Editing a nanobody against a bacterial peptidase M23

The target is peptidase M23 from an unclassified Bacteroidota organism, or possibly one domain of it: MITTLSLFGLTANAQQEKGNLESARKDIASAKADLKQAKKDSIAEYRQFRTESLTTISENNQKIEALRTKKAEKDNAATESFNNKVKSLKAQNALLRESVNNYRADGNTNWVVFKREWNKQLNALQQSFNESRYE

The starting binder is a nanobody of 120 residues: EVQLVESGGGLVQPGGSLRLSCTTSTSISFVKSEGWYRQAPGKQRELVASIPLFTRKNYADSMKGRFTISRDNARNTVFLEMNNLTTEDTAVYYCNANIVIPNSGLYDYWGQGTQVTVSS

The predicted pose of the binder on its target:
């Protein structure tokens, strides 16, 4: 009786601990799979963002060159101030290209922060372009 | 006008630690990179560490594992944590920032330099 009760009690505890361990192991495996999928989704978002960003960067370059051409047609010569503005716009656009091409998911910046800061820099370039266009 | 203000240099014993700081005078939208260089007497200025805005940090090979560069964007401050210092680390340390100035261009800016002396 005592040995049988001890065996049943021990067996029941062991089966519960085994079930608890298997549930924990399953939860950990599910969390690892979710993390792996989230990383794949971030890579896919980056690739699409890069493609769209490179298109925008190309459009920015075309606008900057059109600005130079329009100025030359009106004034026959560009001023030092205007040339510096064009140089700055080109440098800003080049930085956007360099950063989007060099982003690494395991680098200093996660994807959400990178995208936010990149878009802030794009907005700053657009403001600089608009200011240069009205001169 | 962009100014880099350095602090944290000084005299330290071998095996000791120092933390250098470099604060930019204004918030700057287009920072390509920031970093630390050093120049020992009779030597050329050499890269210690750099932190590009969006990519991996860079360290000179001899500094890996001993030095850490970091940035506090809210304070516009870049730090260099230097550990396990030796007499070979004695130099003037310069903060550097590579910045696009709107309506002007891309420029390198340098701090005044801060002396680090590792001596018994």
């Amino acid at each position: 009786m005592i040995t049988t009760l001890s065996l049943f009690g021990l067996t029941a505890n062991a089966q519960q601990e085994k079930g608890n361990l298997e549930s924990a192991r399953k939860d950990i495996a599910s969390a690892k799979a979710d993390l792996k999928q989230a990383k794949k989704d971030s890579i896919a978002e980056y690739r699409q963002f890069r493609t769209e960003s490179l298109t925008t960067i190309s459009e920015n370059n075309q606008k900057i060159e059109a600005l130079r051409t329009k100025k030359a047609e009106k004034d026959n010569a560009a001023t030092e101030s205007f040339n510096n503005k064009v140089k700055s716009l080109k440098a800003q656009n080049a930085l956007l290209r360099e950063s989007v091409n060099n982003y690494r998911a395991d680098g200093n910046t996660n994807w959400v922060v990178f995208k936010r800061e990149w878009n802030k820099q794009l907005n700053a370039l657009q403001q600089s372009f608009n200011e240069s266009r009205y001169e | 006008e962009v100014q880099l203000v350095e602090s944290g240099g000084g005299l330290v014993q071998p095996g000791g630690s120092l933390r250098l700081s470099c604060t930019t005078s204004t918030s700057i939208s287009f920072v390509k990179s920031e970093g630390w260089y050093r120049q020992a007497p009779g030597k050329q200025r050499e890269l210690v560490a750099s932190i590009p805005l969006f990519t991996r940090k860079n360290y000179a090979d001899s500094m890996k594992g001993r030095f850490t560069i970091s940035r506090d964007n809210a304070r516009n401050t870049v730090f260099l944590e230097m550990n396990n210092l030796t007499t070979e680390d004695t130099a003037v340390y310069y903060c550097n920032a590579n910045i696009v100035i709107p309506n002007s261009g891309l420029y390198d800016y340098w701090g005044q330099g801060t002396q680090v002396t590792v001596s018994s």

The site spans two helical stretches of the target, N84 to N102 and V113 to L125, and the loop between them. It mixes hydrophobic residues such as L95, F114 and W118 with polar and charged ones such as S88, E98 and R104. Numbering runs sequentially along each chain, without an antibody scheme.

All structures and binding effects here are computed, and none comes from an experiment. Each variant is built on and compared with the current lead, initially the starting nanobody, which has no reliably predicted position on the target.

The first variant, V31I+R56K+I101G, changes a residue in each binding loop: CDR1, CDR2 and CDR3. It is predicted to be harmless but no help, and is dropped. Its position remains uncertain, leaving no contacts to interpret.

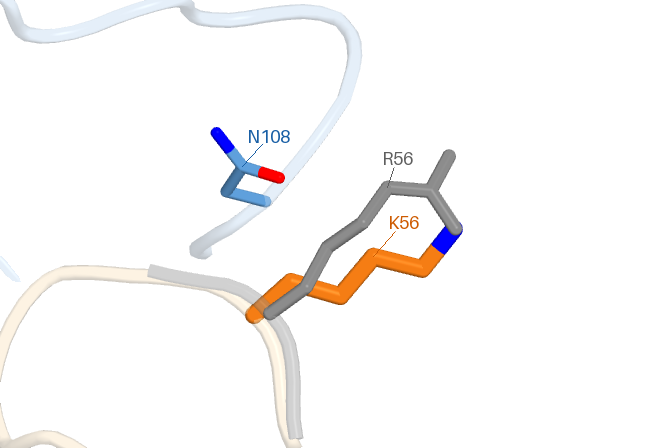
R56K near target N108, with the old binder laid onto the new pose, the old side chain gray, the new one orange and target residues blue. Only one of the repeated predictions is pictured each time, with dashes for its possible hydrogen bonds; the text follows the consensus of the predictions, so the two can differ.

V100T swaps a methyl group for a hydroxyl at a CDR3 position with no established partner. The result is a poorer predicted binder. Neither design docks convincingly, so the cause is unclear.

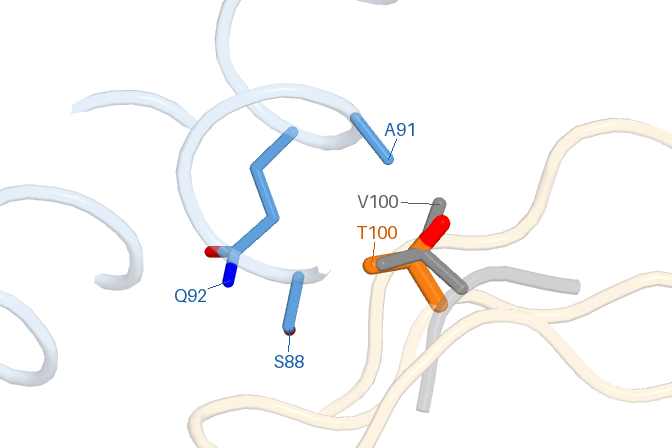
V100T beside target S88, A91 and Q92.

K32N+N103D removes a positive charge from CDR1 and adds a negative one to CDR3, again with no contacts known. The pair is predicted to be harmful, and there is still no dependable structure to explain why.

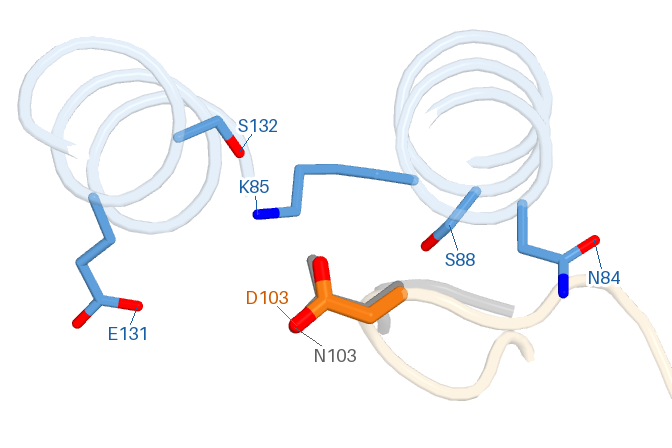
N103D with target N84, K85, S88, E131 and S132.

P102L+S104I puts larger hydrophobic side chains in place of a proline and a serine in CDR3. This is a poorer predicted binder, and its placement stays unresolved.

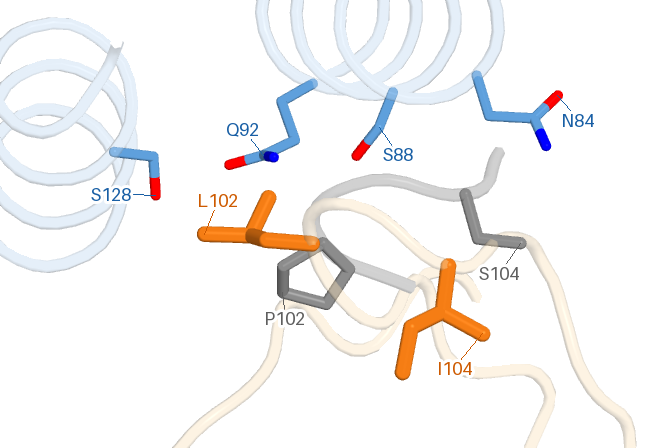
P102L+S104I with target N84, S88, Q92 and S128.

K32R+L53N exchanges lysine for arginine in CDR1 and leucine for a polar amide in CDR2. The variant is a far better predicted binder and becomes the current lead. It has a defined position, with R32 lying against target L95 and forming a salt bridge to E98, while N53 grazes target Q121. Arginine plausibly suits this spot because its stem can cover leucine while its charged tip reaches glutamate, though the gain cannot be assigned to either replacement alone.

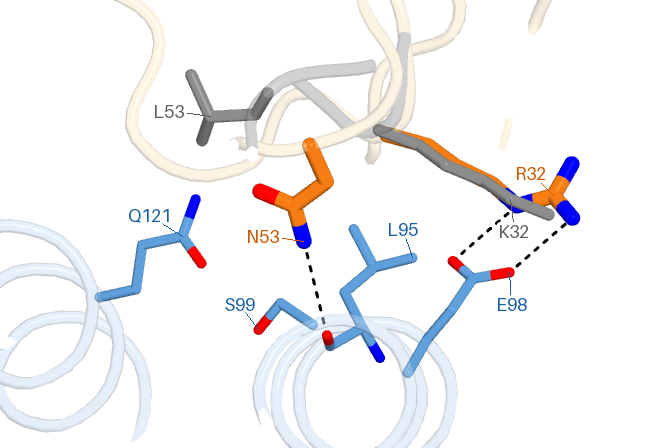
K32R+L53N with target L95, E98, S99 and Q121.

P52K replaces a CDR2 proline that has no consistent contact with the target. It is predicted to be helpful and is carried forward. K52 forms its own salt bridge to target E98, and neighboring N53 now hydrogen bonds to E98 and rests against both E98 and S99. The benefit may come from the added charge, from freeing a backbone that proline constrained, or from both.

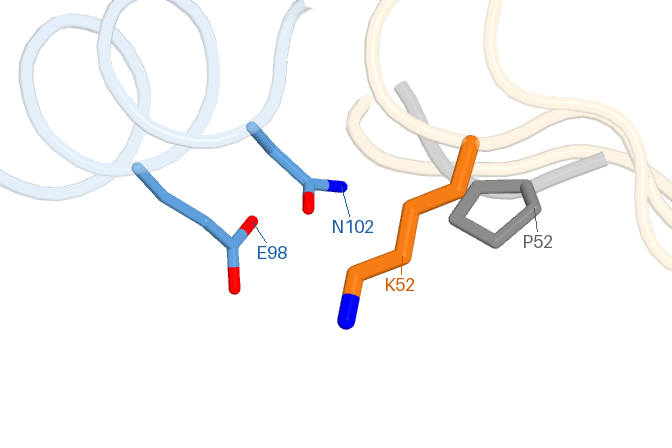
P52K beside target E98 and N102.

N53D+F54G alters the next two CDR2 residues. N53 hydrogen bonds to target E98 and N102, while F54 nestles among target S99, F114, E117, W118 and Q121. This is a far poorer predicted binder, and it no longer docks reliably. Glycine removes the ring that covered an aromatic patch, and aspartate brings negative charge toward E98, so either could be responsible.

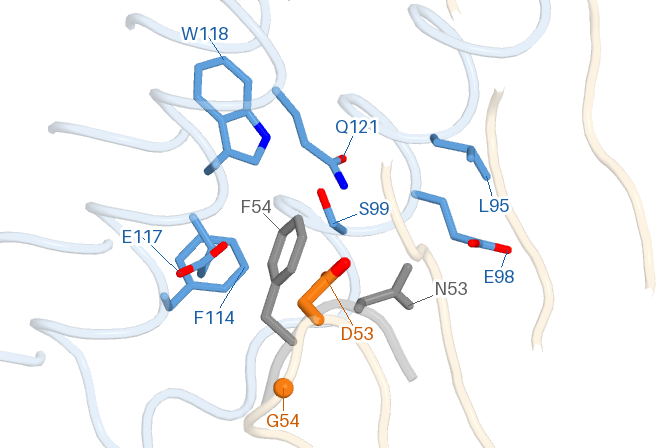
N53D+F54G laid onto the earlier design's pose, with target L95, E98, S99, F114, E117, W118 and Q121.

R32H+F54H+R56W changes the arginine paired with target E98, the phenylalanine on the aromatic patch, and R56, which hydrogen bonds to the backbone of target N102 but sits near the like charge of R104. The combination is predicted to be very harmful, and the defined placement is lost. Histidine is shorter than arginine, mostly uncharged and more polar than phenylalanine, so it probably fills neither role. Any relief of repulsion at position 56 fails to compensate.

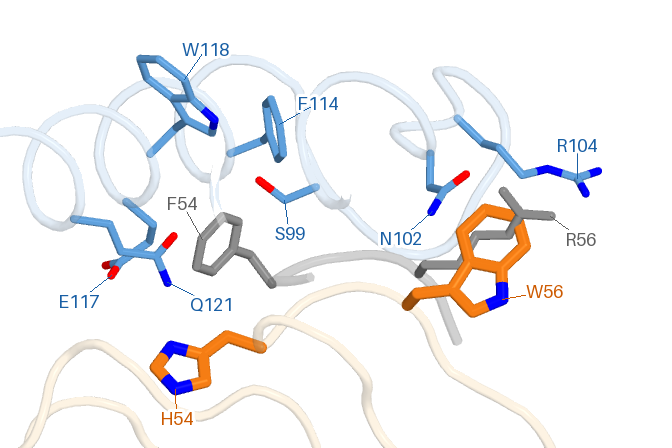
F54H+R56W with target S99, N102, R104, F114, E117, W118 and Q121.

R32I+L106F replaces the arginine lying on target L95 and E98, along with a CDR3 leucine that has no regular partner. A much poorer predicted binder results, with no trustworthy position. Isoleucine cannot form a salt bridge, a likely cause, although L106F may contribute.

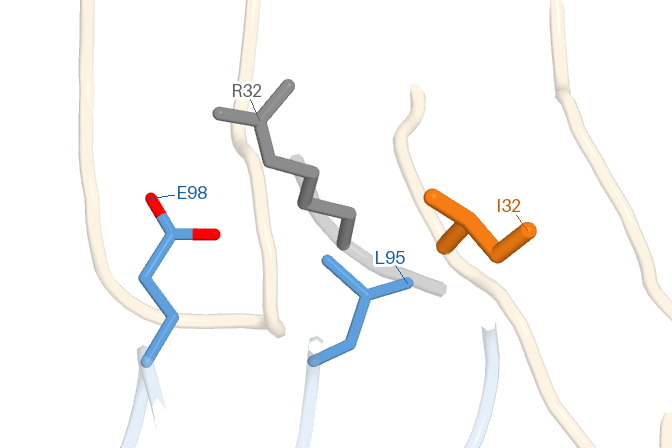
R32I beside target L95 and E98.

R32K+T55W returns that arginine to lysine and enlarges a CDR2 threonine that rests on target T109 and F114. It is predicted to be strongly harmful. K32 still meets target L95 but makes no salt bridge to E98, and W55 spreads over target N102, Y103, R104 and F114. Binder N53 loses its hydrogen bond to N102, while the backbone of I101 gains one to target S88. Positive charge alone may be insufficient at position 32, or the bulky tryptophan may displace CDR2.

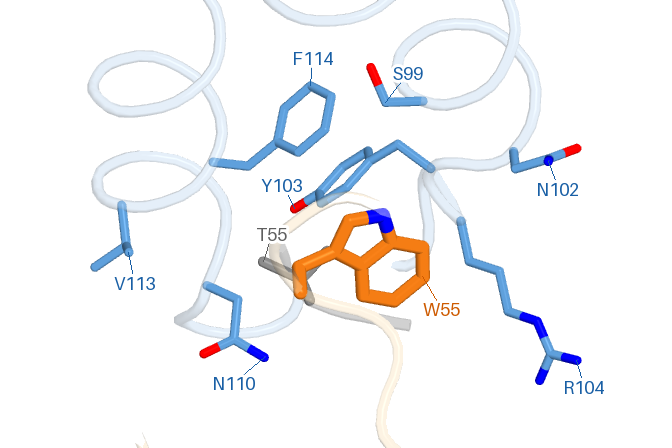
T55W with target S99, N102, Y103, R104, N110, V113 and F114.

N103D, now by itself, changes a CDR3 residue that leans on target K85 and makes a backbone hydrogen bond to S88. It is predicted to be harmless, without enough effect to be kept. D103 preserves both contacts, and the backbone of binder I101 also bonds to S88. Aspartate is close to asparagine in shape and no salt bridge to K85 appears, which may explain the tie.

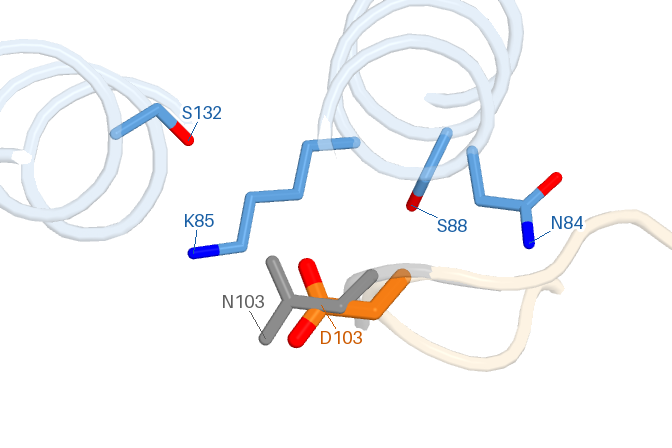
N103D with target N84, K85, S88 and S132.

P102R replaces a CDR3 proline that only brushes target S88. The variant is neither a better nor a poorer predicted binder, so the current lead stands. R102 forms a salt bridge with target E131 and the I101 backbone bonds to S88, but binder K52 loses its bridge to E98. The gains and the loss may cancel.

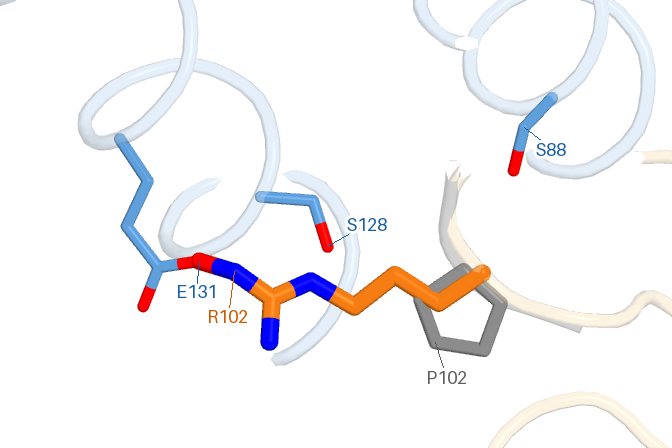
P102R with target S88, S128 and E131.

N53F+N103T changes two asparagines, the first hydrogen bonded to target E98 and N102, the second in contact with target K85 and S88. Together they are predicted to be harmful. F53 lies against E98, S99 and N102 without hydrogen bonding, K52 loses its salt bridge, and T103 only skims the target. The backbones of binder I101 and P102 gain bonds to S88, but these apparently do not make up for the lost polar contacts.

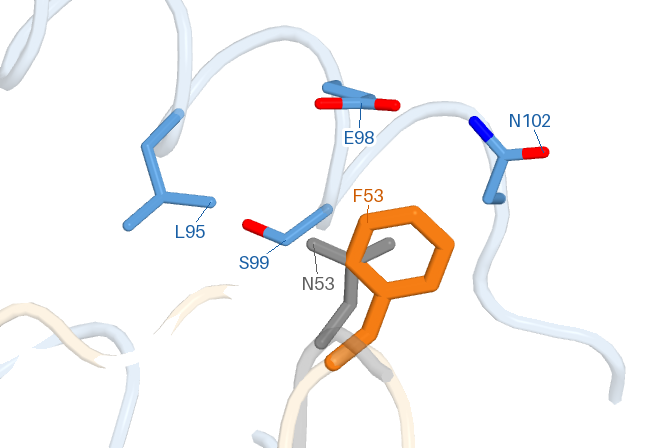
N53F with target L95, E98, S99 and N102.

F54Y+S104I adds a hydroxyl to the ring that sits against target F114 and W118, and replaces a CDR3 serine lightly touching target N84, K87 and S88. This variant is a far poorer predicted binder and cannot be placed with confidence. The patch may have no room for a hydroxyl, but S104I also appeared in an earlier losing pair, so tyrosine cannot take the blame alone.

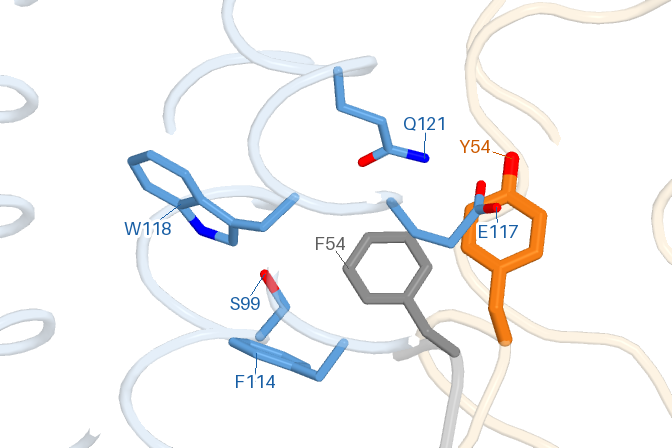
F54Y laid onto the earlier design's pose, with target S99, F114, E117, W118 and Q121.

N58K+I101G+S104Y changes that same serine, an isoleucine that grazes target S88, and a CDR2 asparagine with no lasting contact. It is a better predicted binder and takes over as the current lead. G101 makes a backbone hydrogen bond to S88 as binder N103 gives up its own. Y104 only brushes target N84 and S88, and K58 finds no steady partner. Glycine may help CDR3 settle against the helix, but the same bond appeared in variants that did not improve, so the contacts do not fully explain the gain.

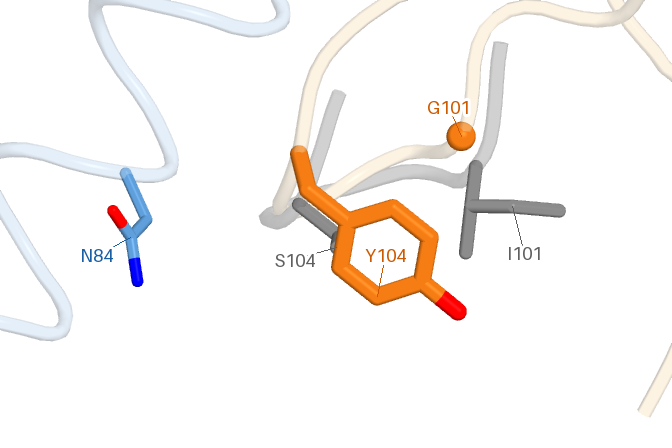
I101G+S104Y with target N84.

N53R replaces the asparagine that now hydrogen bonds to target E98, S99 and N102. This single replacement is predicted to be very harmful, and the binder loses its defined position. Although arginine's charge complements E98, its side chain is probably too long for a space where a compact amide fits.

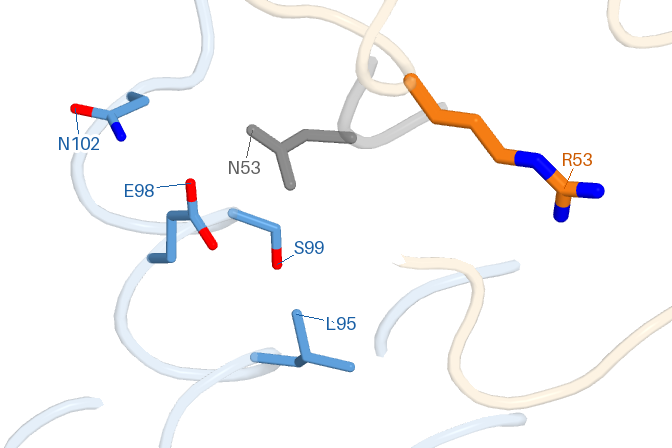
N53R with target L95, E98, S99 and N102.

The best design overall carries K32R+P52K+L53N+N58K+I101G+S104Y and is a far better predicted binder than the start, with a confidently modelled interface. Its sequence is: EVQLVESGGGLVQPGGSLRLSCTTSTSISFVRSEGWYRQAPGKQRELVASIKNFTRKKYADSMKGRFTISRDNARNTVFLEMNNLTTEDTAVYYCNANIVGPNYGLYDYWGQGTQVTVSS

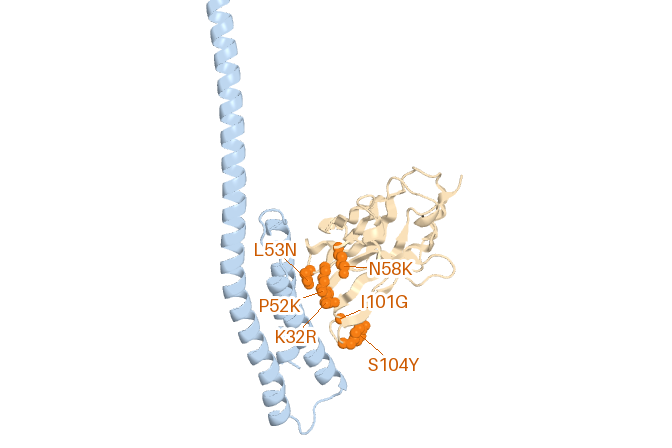
The whole final complex, with the target pale blue, the binder pale orange and the side chains that differ from the start as orange spheres.

The predictions favor a binder that surrounds target E98 with well-fitted polar partners and covers the hydrophobic surface nearby. That means arginine at position 32, spanning target L95 and E98, and a small neutral amide at 53, bonding to E98, S99 and N102. Lysine is favored over proline at 52, although its salt bridge is not among the final contacts. Phenylalanine at 54 covers target F114 and W118, and every variant that changes it or R32 fares much worse, though always alongside other replacements.

Around this core, binder F30, which is never varied, lies across target L95, A124 and L125. T55 rests on target F114, R56 bonds to the backbone of target N102, and the V31 backbone bonds to target Q121. In CDR3, V100 supplies a small hydrophobic contact with target A91, while G101 and P102 hold target S88 through their backbones. The predictions argue against bulky or charged residues at 53, against shortening or neutralizing R32, and against shrinking F54 or making it more polar. They show no benefit from adding charge at 102 or 103.